Nanobody mutations against an ArsR-type domain from Psittacicella

A tryptophan, the only one in the target, marked the binding site on this HTH arsR-type domain-containing protein from Psittacicella. It sat on a strand, beside helices bearing glutamates and histidines. All structures and binding effects described here, however plausible, were computed rather than measured.

Target sequence: MDIAKFSEIASALANENRVKIMSFIAEHGEQCAQGLLEHFHFSQPTMSQHIRVLRQSQLLIMRKEGRWQFFAINTALLNEFNAFIKTRMIDPISLEDLNPAFVNRLKFDYQKKSK

Starting nanobody: QVQLVESGGGLVQAGDSLRLSCAASGRTFSTHGMGWFRQALGKEREFVAVINARGRRTYYTDSVKGRFTISRDNAKNTVYLQMNSLKPEDTAVYYCARQLFSPKKGYDREKYYMYWGQGTQVTVSS

Folding the sequences together gives this model.
């Protein structure tokens, strides 16, 4: 996963309702648009727009079953997204790499400022 | 593309217990809710119980609450109906069915279920 793809996914999740839609599908399983609309207080065009954004980022994948279109979470992509955060943003920071003198200086500066 | 096979039915006495099983084939067992319906002779098929995809939410028709328990094992692609304190009124063919999606209302409506098993007979003598 490159930075451009990571940013695309983050942008798709930068909406409270789209996070709620993802969480709902994760908890309840695959859903069609009709099933989602029963649980959210917004219009069909608004839901279609949210689904489109989530599909464009590949966070949701569509699966046909008969005449029904079901939306499922792309768990592989979410695992890559989570791993990107861990590898690029968390792992380079180590408490063992922090110089004790630097940490004590930060504490001293905070105490001096508060007074 | 989904097949459901019920088992565990039989003839029992009032007050006895039975456990029904429903083995599912296909990729979408763990991503959909599962339900049990029953049909007594000369009556319309009626809802008994439903369990959501994750197995955390259950709903029952009033006549079986406290006596029947629906559960699922997603690793085995199987849903169960534990039937305790059986009554002659529970005599019916029991069907398992896979839910299309999780409706807010009408989880007891047959139109929200796509695939159906062939049924297993439960007979409760007094």
């Amino acid at each position: 996963m490159d930075i451009a793809k990571f940013s695309e996914i983050a942008s798709a999740l930068a909406n409270e309702n789209r996070v709620k839609i993802m969480s709902f599908i994760a908890e309840h399983g695959e859903q069609c648009a009709q099933g989602l609309l029963e649980h959210f207080h917004f219009s069909q065009p608004t839901m279609s727009q949210h689904i489109r954004v989530l599909r464009q980022s590949q966070l949701l994948i569509m699966r046909k079953e008969g005449r029904w279109q079901f939306f499922a979470i792309n768990t592989a992509l979410l695992n890559e997204f989570n791993a990107f955060i861990k590898t690029r943003m968390i792992d380079p920071i180590s408490l063992e790499d922090l110089n004790p003198a630097f940490v004590n200086r930060l504490k001293f500066d905070y105490q001096k400022k508060s007074k | 593309q989904v097949q459901l096979v019920e088992s565990g039915g039989g003839l029992v006495q009032a007050g006895d217990s039975l456990r029904l099983s429903c083995a599912a084939s296909g990729r979408t067992f763990s991503t959909h809710g599962m339900g049990w319906f029953r049909q007594a002779l000369g009556k319309e098929r009626e809802f008994v119980a439903v369990i959501n995809a994750r197995g955390r939410r259950t709903y029952y028709t009033d006549s079986v609450k406290g006596r029947f328990t629906i559960s699922r094992d997603n690793a085995k692609n199987t849903v169960y109906l534990q039937m305790n304190s059986l009554k002659p009124e529970d005599t019916a063919v029991y069907y398992c069915a896979r839910q299309l999606f999780s409706p807010k209302k009408g989880y007891d409506r047959e139109k929200y279920y796509m695939y159906w098993g062939q049924g297993t007979q439960v007979t409760v003598s007094s």

Each design was made from, and compared with, the best so far, called the reference. The first carried F101K in the binder's CDR3, where phenylalanine had rested against target C32, Q34, G35 and E38. Once F101K was in the sequence, predicted affinity was lower. No reliable pose emerged, but a flexible, charged chain was probably a poor substitute for the ring.

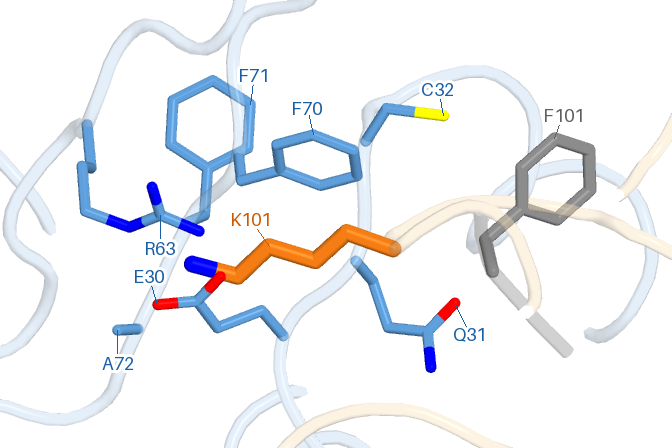
F101K laid onto the reference pose, with the old side chain gray, the new one orange and target residues, including Q31, C32 and F70, blue. Throughout, dashed lines are the polar contacts of just the one model drawn; the text follows the consensus of the predictions, so the two can differ.

P103H/K104Y changed a CDR3 proline that grazed target E38 and H39, and a lysine that lay against H39 and made a backbone hydrogen bond to E38. In silico, affinity declined relative to the reference. The pose was uncertain, and neither mutation could be blamed alone.

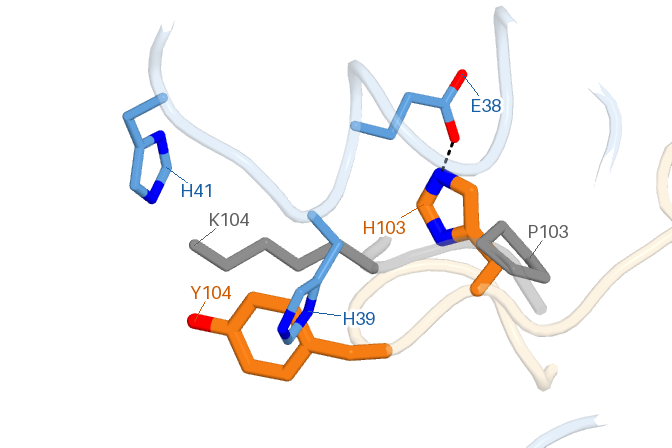
P103H/K104Y beside target E38, H39 and H41.

L100F/Y115M altered two CDR3 contacts with the strands: leucine against target W68, and tyrosine hydrogen-bonded to target E65. In this variant, the binder's predicted hold was weaker. The complex could not be modelled confidently, though losing the tyrosine hydroxyl was a plausible cost.

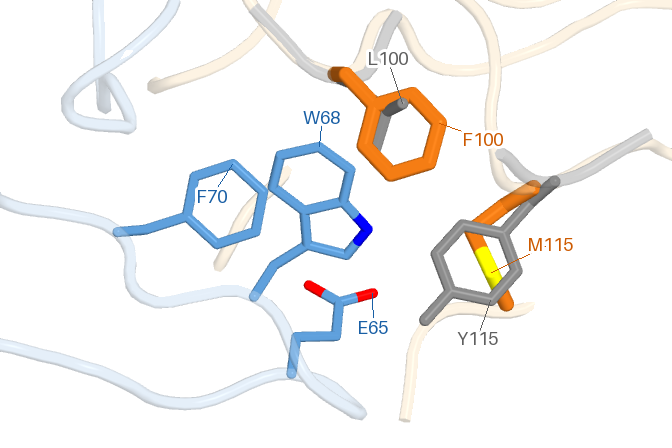
L100F/Y115M with target E65, W68 and F70.

L100F/S102P paired the same mutation beside target W68 with replacement of a CDR3 serine that made backbone hydrogen bonds to target Q31 and H39. With both in place, computed binding stayed level. Without a dependable pose, two harmless changes could not be told from two that cancelled.

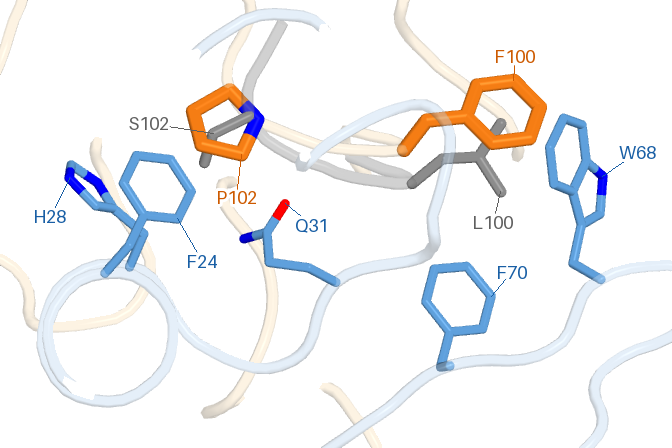
L100F/S102P with target F24, H28, Q31, W68 and F70.

R57K/K104R exchanged the CDR2 arginine salt-bridged to target E27 and the CDR3 lysine beside target E38 and H39. The predicted outcome, against the reference, was a wash. Binder K57 only brushed target E27 and H28, but binder N52 gained a hydrogen bond to E27, and R104 made backbone bonds to both E38 and H39. These gains may have offset the lost salt bridge.

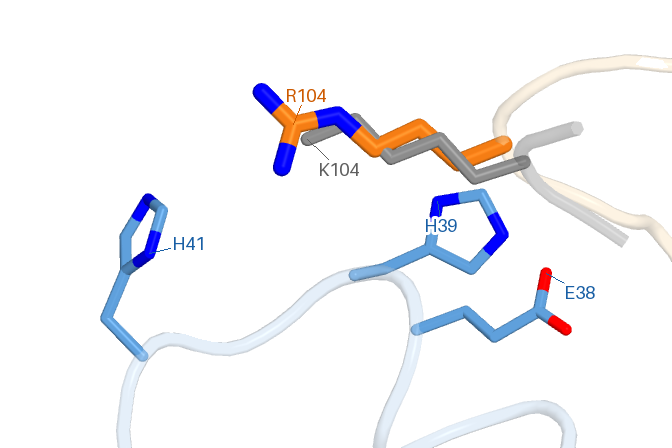
K104R beside target E38, H39 and H41.

P103R/K104L again replaced the proline and lysine facing target E38 and H39. Once these mutations were present, expected affinity was lower. No trustworthy pose explained why, although removing a proline can loosen a loop.

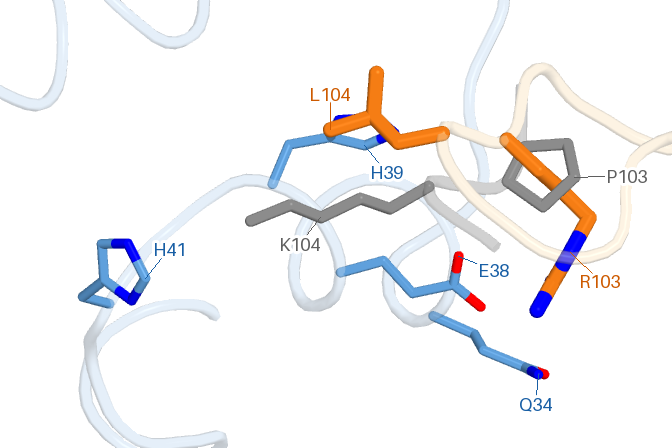
P103R/K104L laid onto the reference pose, near target Q34, E38, H39 and H41.

T31N/N52R changed a CDR1 threonine bonded backbone to backbone with target E30, and a CDR2 asparagine that scarcely reached target E27. In silico, affinity was on par with the reference. Binder N31 kept the backbone bond, which needs no particular side chain. Binder R52 touched and hydrogen-bonded to target H28, without evident net benefit.

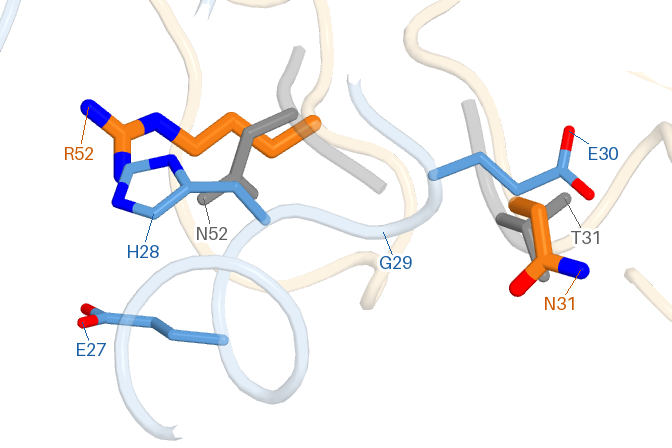
T31N/N52R with target E27, H28, G29 and E30.

T31R/N52R put arginine at both of those positions, by target E30 and E27. The binder's modelled hold was unchanged. Binder R52 again reached target H28, and binder K104 added a backbone bond to target H39. Binder R31 kept its backbone bond and formed a salt bridge with E30, but approached target R63, so repulsion may have cancelled attraction.

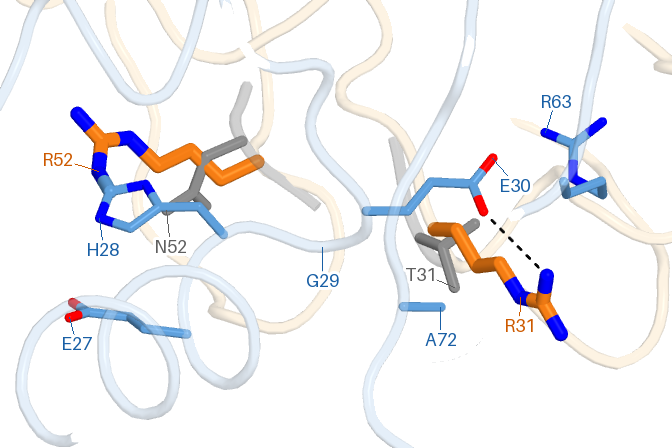
T31R/N52R with target E27, H28, E30 and R63.

K105H replaced a CDR3 lysine with no lasting target contact. With it in place, predicted binding stayed level. Histidine found no steady partner either, which probably explained the indifference.

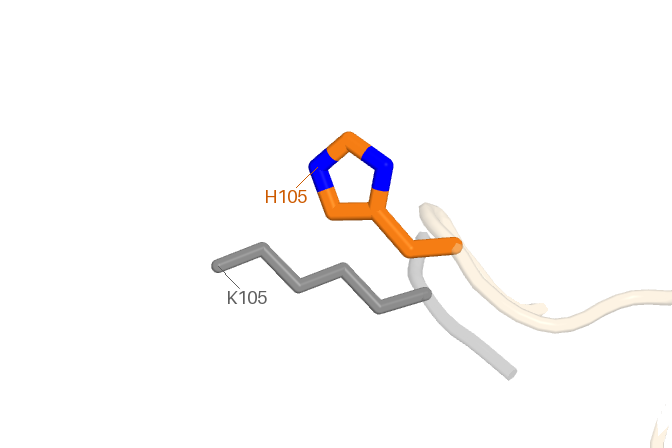
K105H, with no target residue near enough to be drawn.

P103H/K105Y changed that same lysine and the proline skimming target E38 and H39. Against the reference, the computed outcome was a loss, and the pose was unresolved. Every design replacing binder P103 had now fared worse, suggesting a role in shaping the loop, though none had changed it alone.

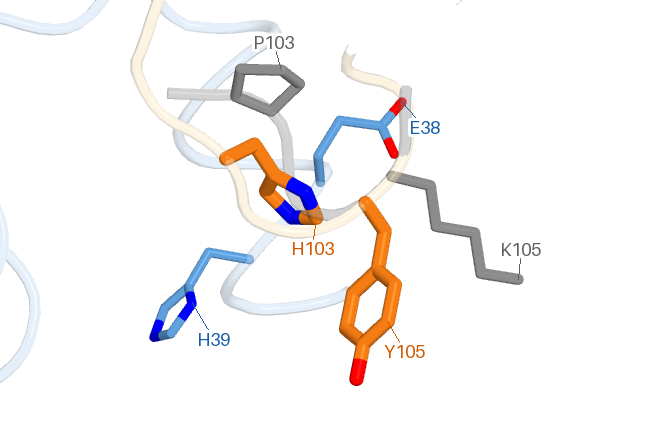
P103H/K105Y near target E38 and H39.

S102G removed the side chain from the serine whose backbone bonds reached target Q31 and H39. Once glycine was there, predicted affinity was lower. No convincing pose was found. Since proline had been tolerated here alongside L100F, added flexibility seemed a likelier cause than the missing hydroxyl.

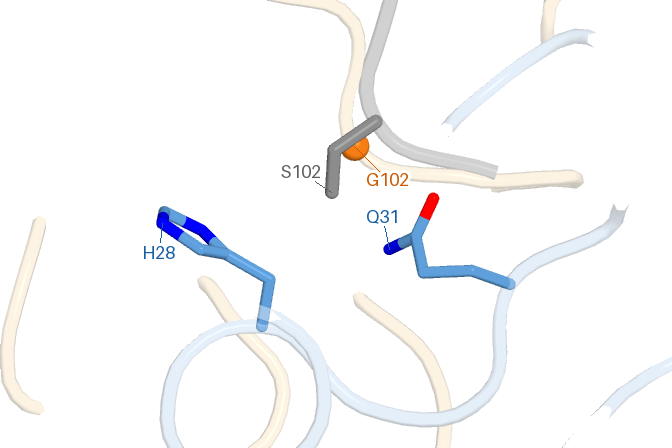
S102G beside target H28 and Q31.

T28E replaced a CDR1 threonine resting on target R63. In silico, affinity matched that of the reference, which was still the starting nanobody. Binder E28 formed a salt bridge with R63 but sat near the like-charged target E30. Binder H32 lost its contact with E30, while binder K104 gained a backbone bond to target H39. The changes apparently balanced.

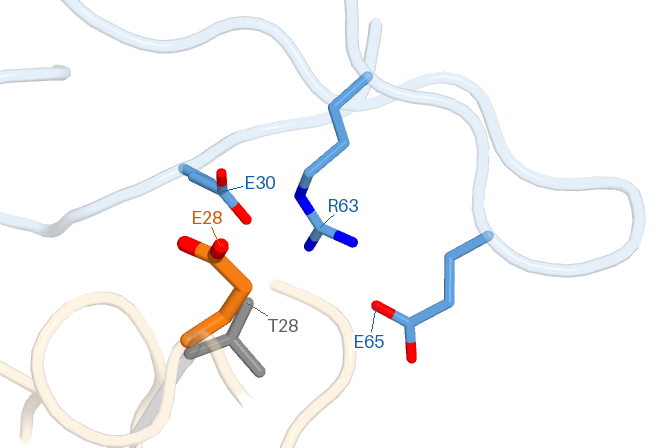
T28E with target E30, R63 and E65.

R57K/F101Y changed the arginine paired with target E27 and the ring lying on target C32, Q34, G35 and E38. In this variant, the predicted hold was stronger, and it became the reference. Binder Y101 kept the packing, except on Q34, and hydrogen-bonded to E38. As before, binder K57 gave up the salt bridge while N52 bonded to E27. A hydroxyl donating to a carboxylate was a plausible source of the gain, but neither mutation was tested alone.

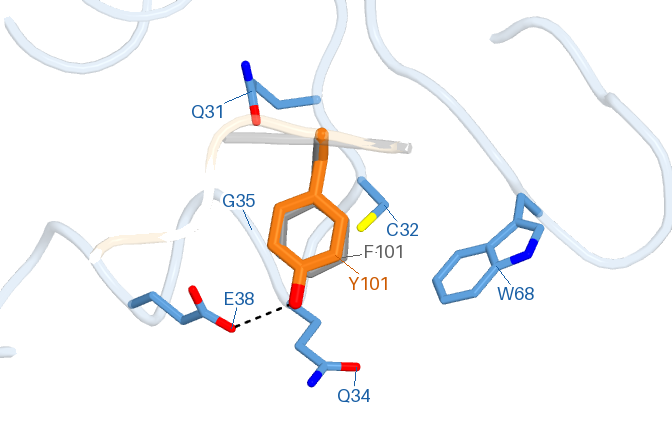
F101Y among target Q31, C32, Q34, G35, E38 and W68.

S102Y replaced the serine, which in this reference touched target H28 and retained its backbone bonds to target Q31 and H39. With S102Y in place, computed binding rose, and the mutation was carried forward. Tyrosine preserved those bonds and lay against target F24, H28 and H39, while binder N52 gained bonds to H28 and the backbone of target E27. The ring probably covered an aromatic patch too broad for serine.

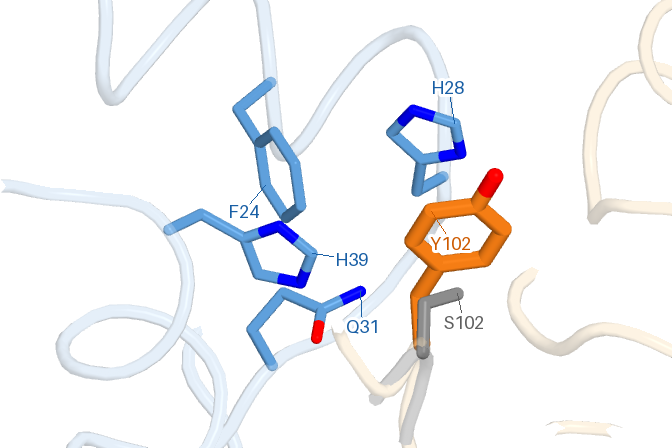
S102Y with target F24, H28, Q31 and H39.

R54Y/K104N altered a CDR2 arginine lying along target A26 and E27, and the lysine at target E38 and H39. Compared with the reference, the predicted outcome was a loss. Binder N104 kept the lysine's contacts, but Y54 shifted to target G29. Binder T28 gained contact with target R63, whereas binder N52 lost its bonds to target E27 and H28. This pointed to a disturbed CDR2 without proving it.

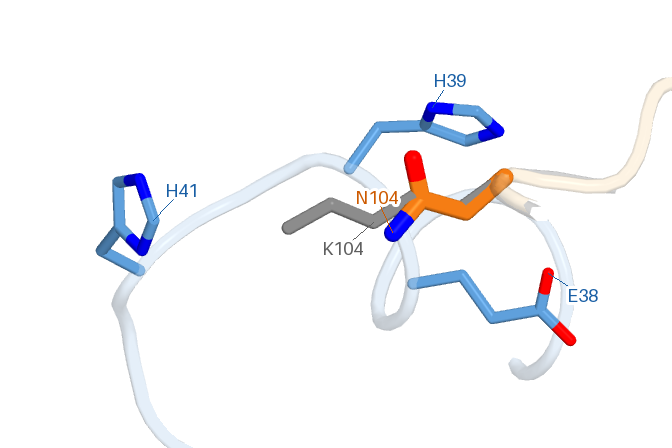
K104N beside target E38, H39 and H41.

H32Y enlarged a CDR1 histidine that hydrogen-bonded to target E30 and touched target F70. Once it was in the sequence, expected affinity was lower. Tyrosine kept those contacts and added a bond to target R63, and binder K57 and M114 gained contact with target H28 and W68, respectively. However, binder N52 lost its bonds to target H28 and the E27 backbone, and binder R54 left target A26. The larger ring may have nudged CDR2 out of position.

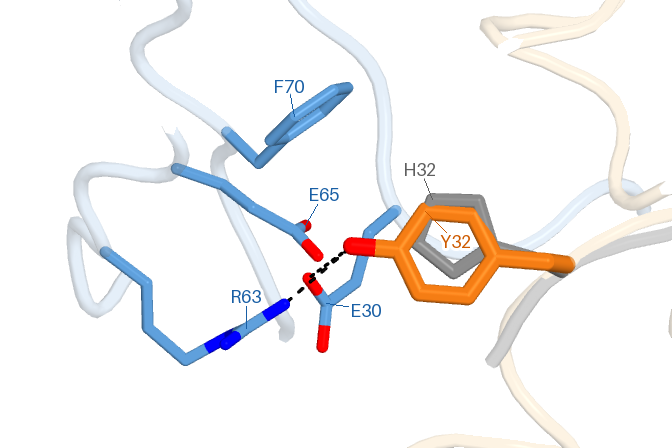
H32Y with target E30, R63, E65 and F70.

L100I exchanged the CDR3 leucine against target W68 for its isomer. In silico, affinity improved over the reference, and the mutation was kept. Isoleucine reached both W68 and target F70, and binder R27 no longer sat near the like-charged target R63. Branching closer to the backbone probably fitted this aromatic pair better.

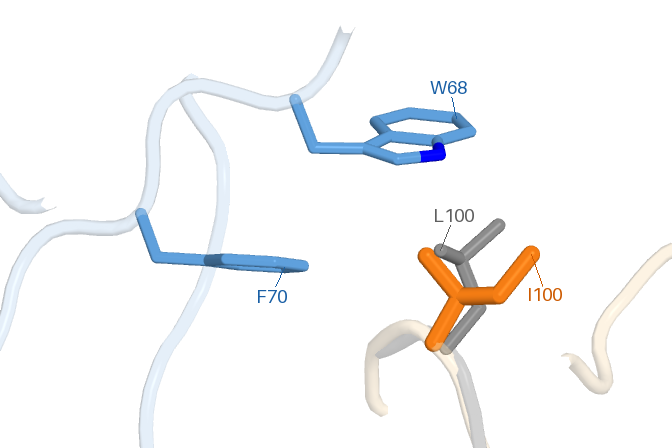
L100I against target W68 and F70.

The best design overall was R57K/L100I/F101Y/S102Y. It was predicted to bind far better than the starting nanobody, with moderate confidence in its modelled interface.

Final sequence: QVQLVESGGGLVQAGDSLRLSCAASGRTFSTHGMGWFRQALGKEREFVAVINARGRKTYYTDSVKGRFTISRDNAKNTVYLQMNSLKPEDTAVYYCARQIYYPKKGYDREKYYMYWGQGTQVTVSS

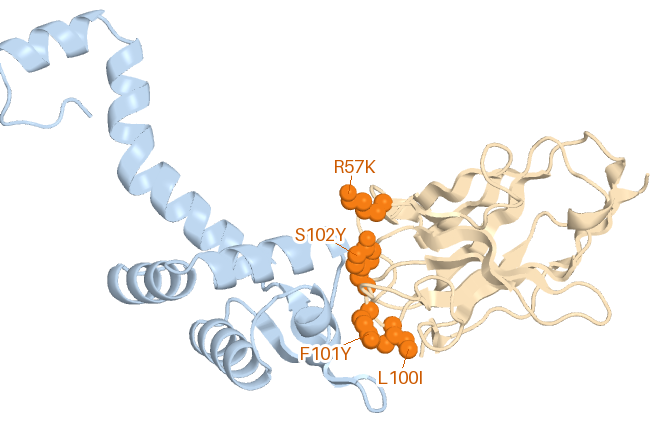
The final complex, with the target pale blue, the binder pale orange and the side chains that differ from the start as orange spheres.

Taken together, the predictions favored a CDR3 with branched, hydrophobic I100 on target W68 and F70, aromatic Y101 donating a hydrogen bond to target E38, and aromatic Y102 against target F24, H28 and H39. Polar contacts surrounded this core. Binder T31 and H32 held target E30, binder N52, R54 and R56 engaged the target stretch from A26 to H28, and binder R98 and Y115 met target E65. Binder position 104 made backbone bonds to target E38 and H39, and only designs with lysine or arginine there held their ground.

The predictions disfavored lysine at binder position 101, glycine at 102 and tyrosine at 32, along with paired mutations that removed P103, R54 or Y115. New salt bridges near the oppositely charged target E30 and R63 brought no net gain. What the models favored was closer packing by CDR3 that left the CDR2 hydrogen bonds intact.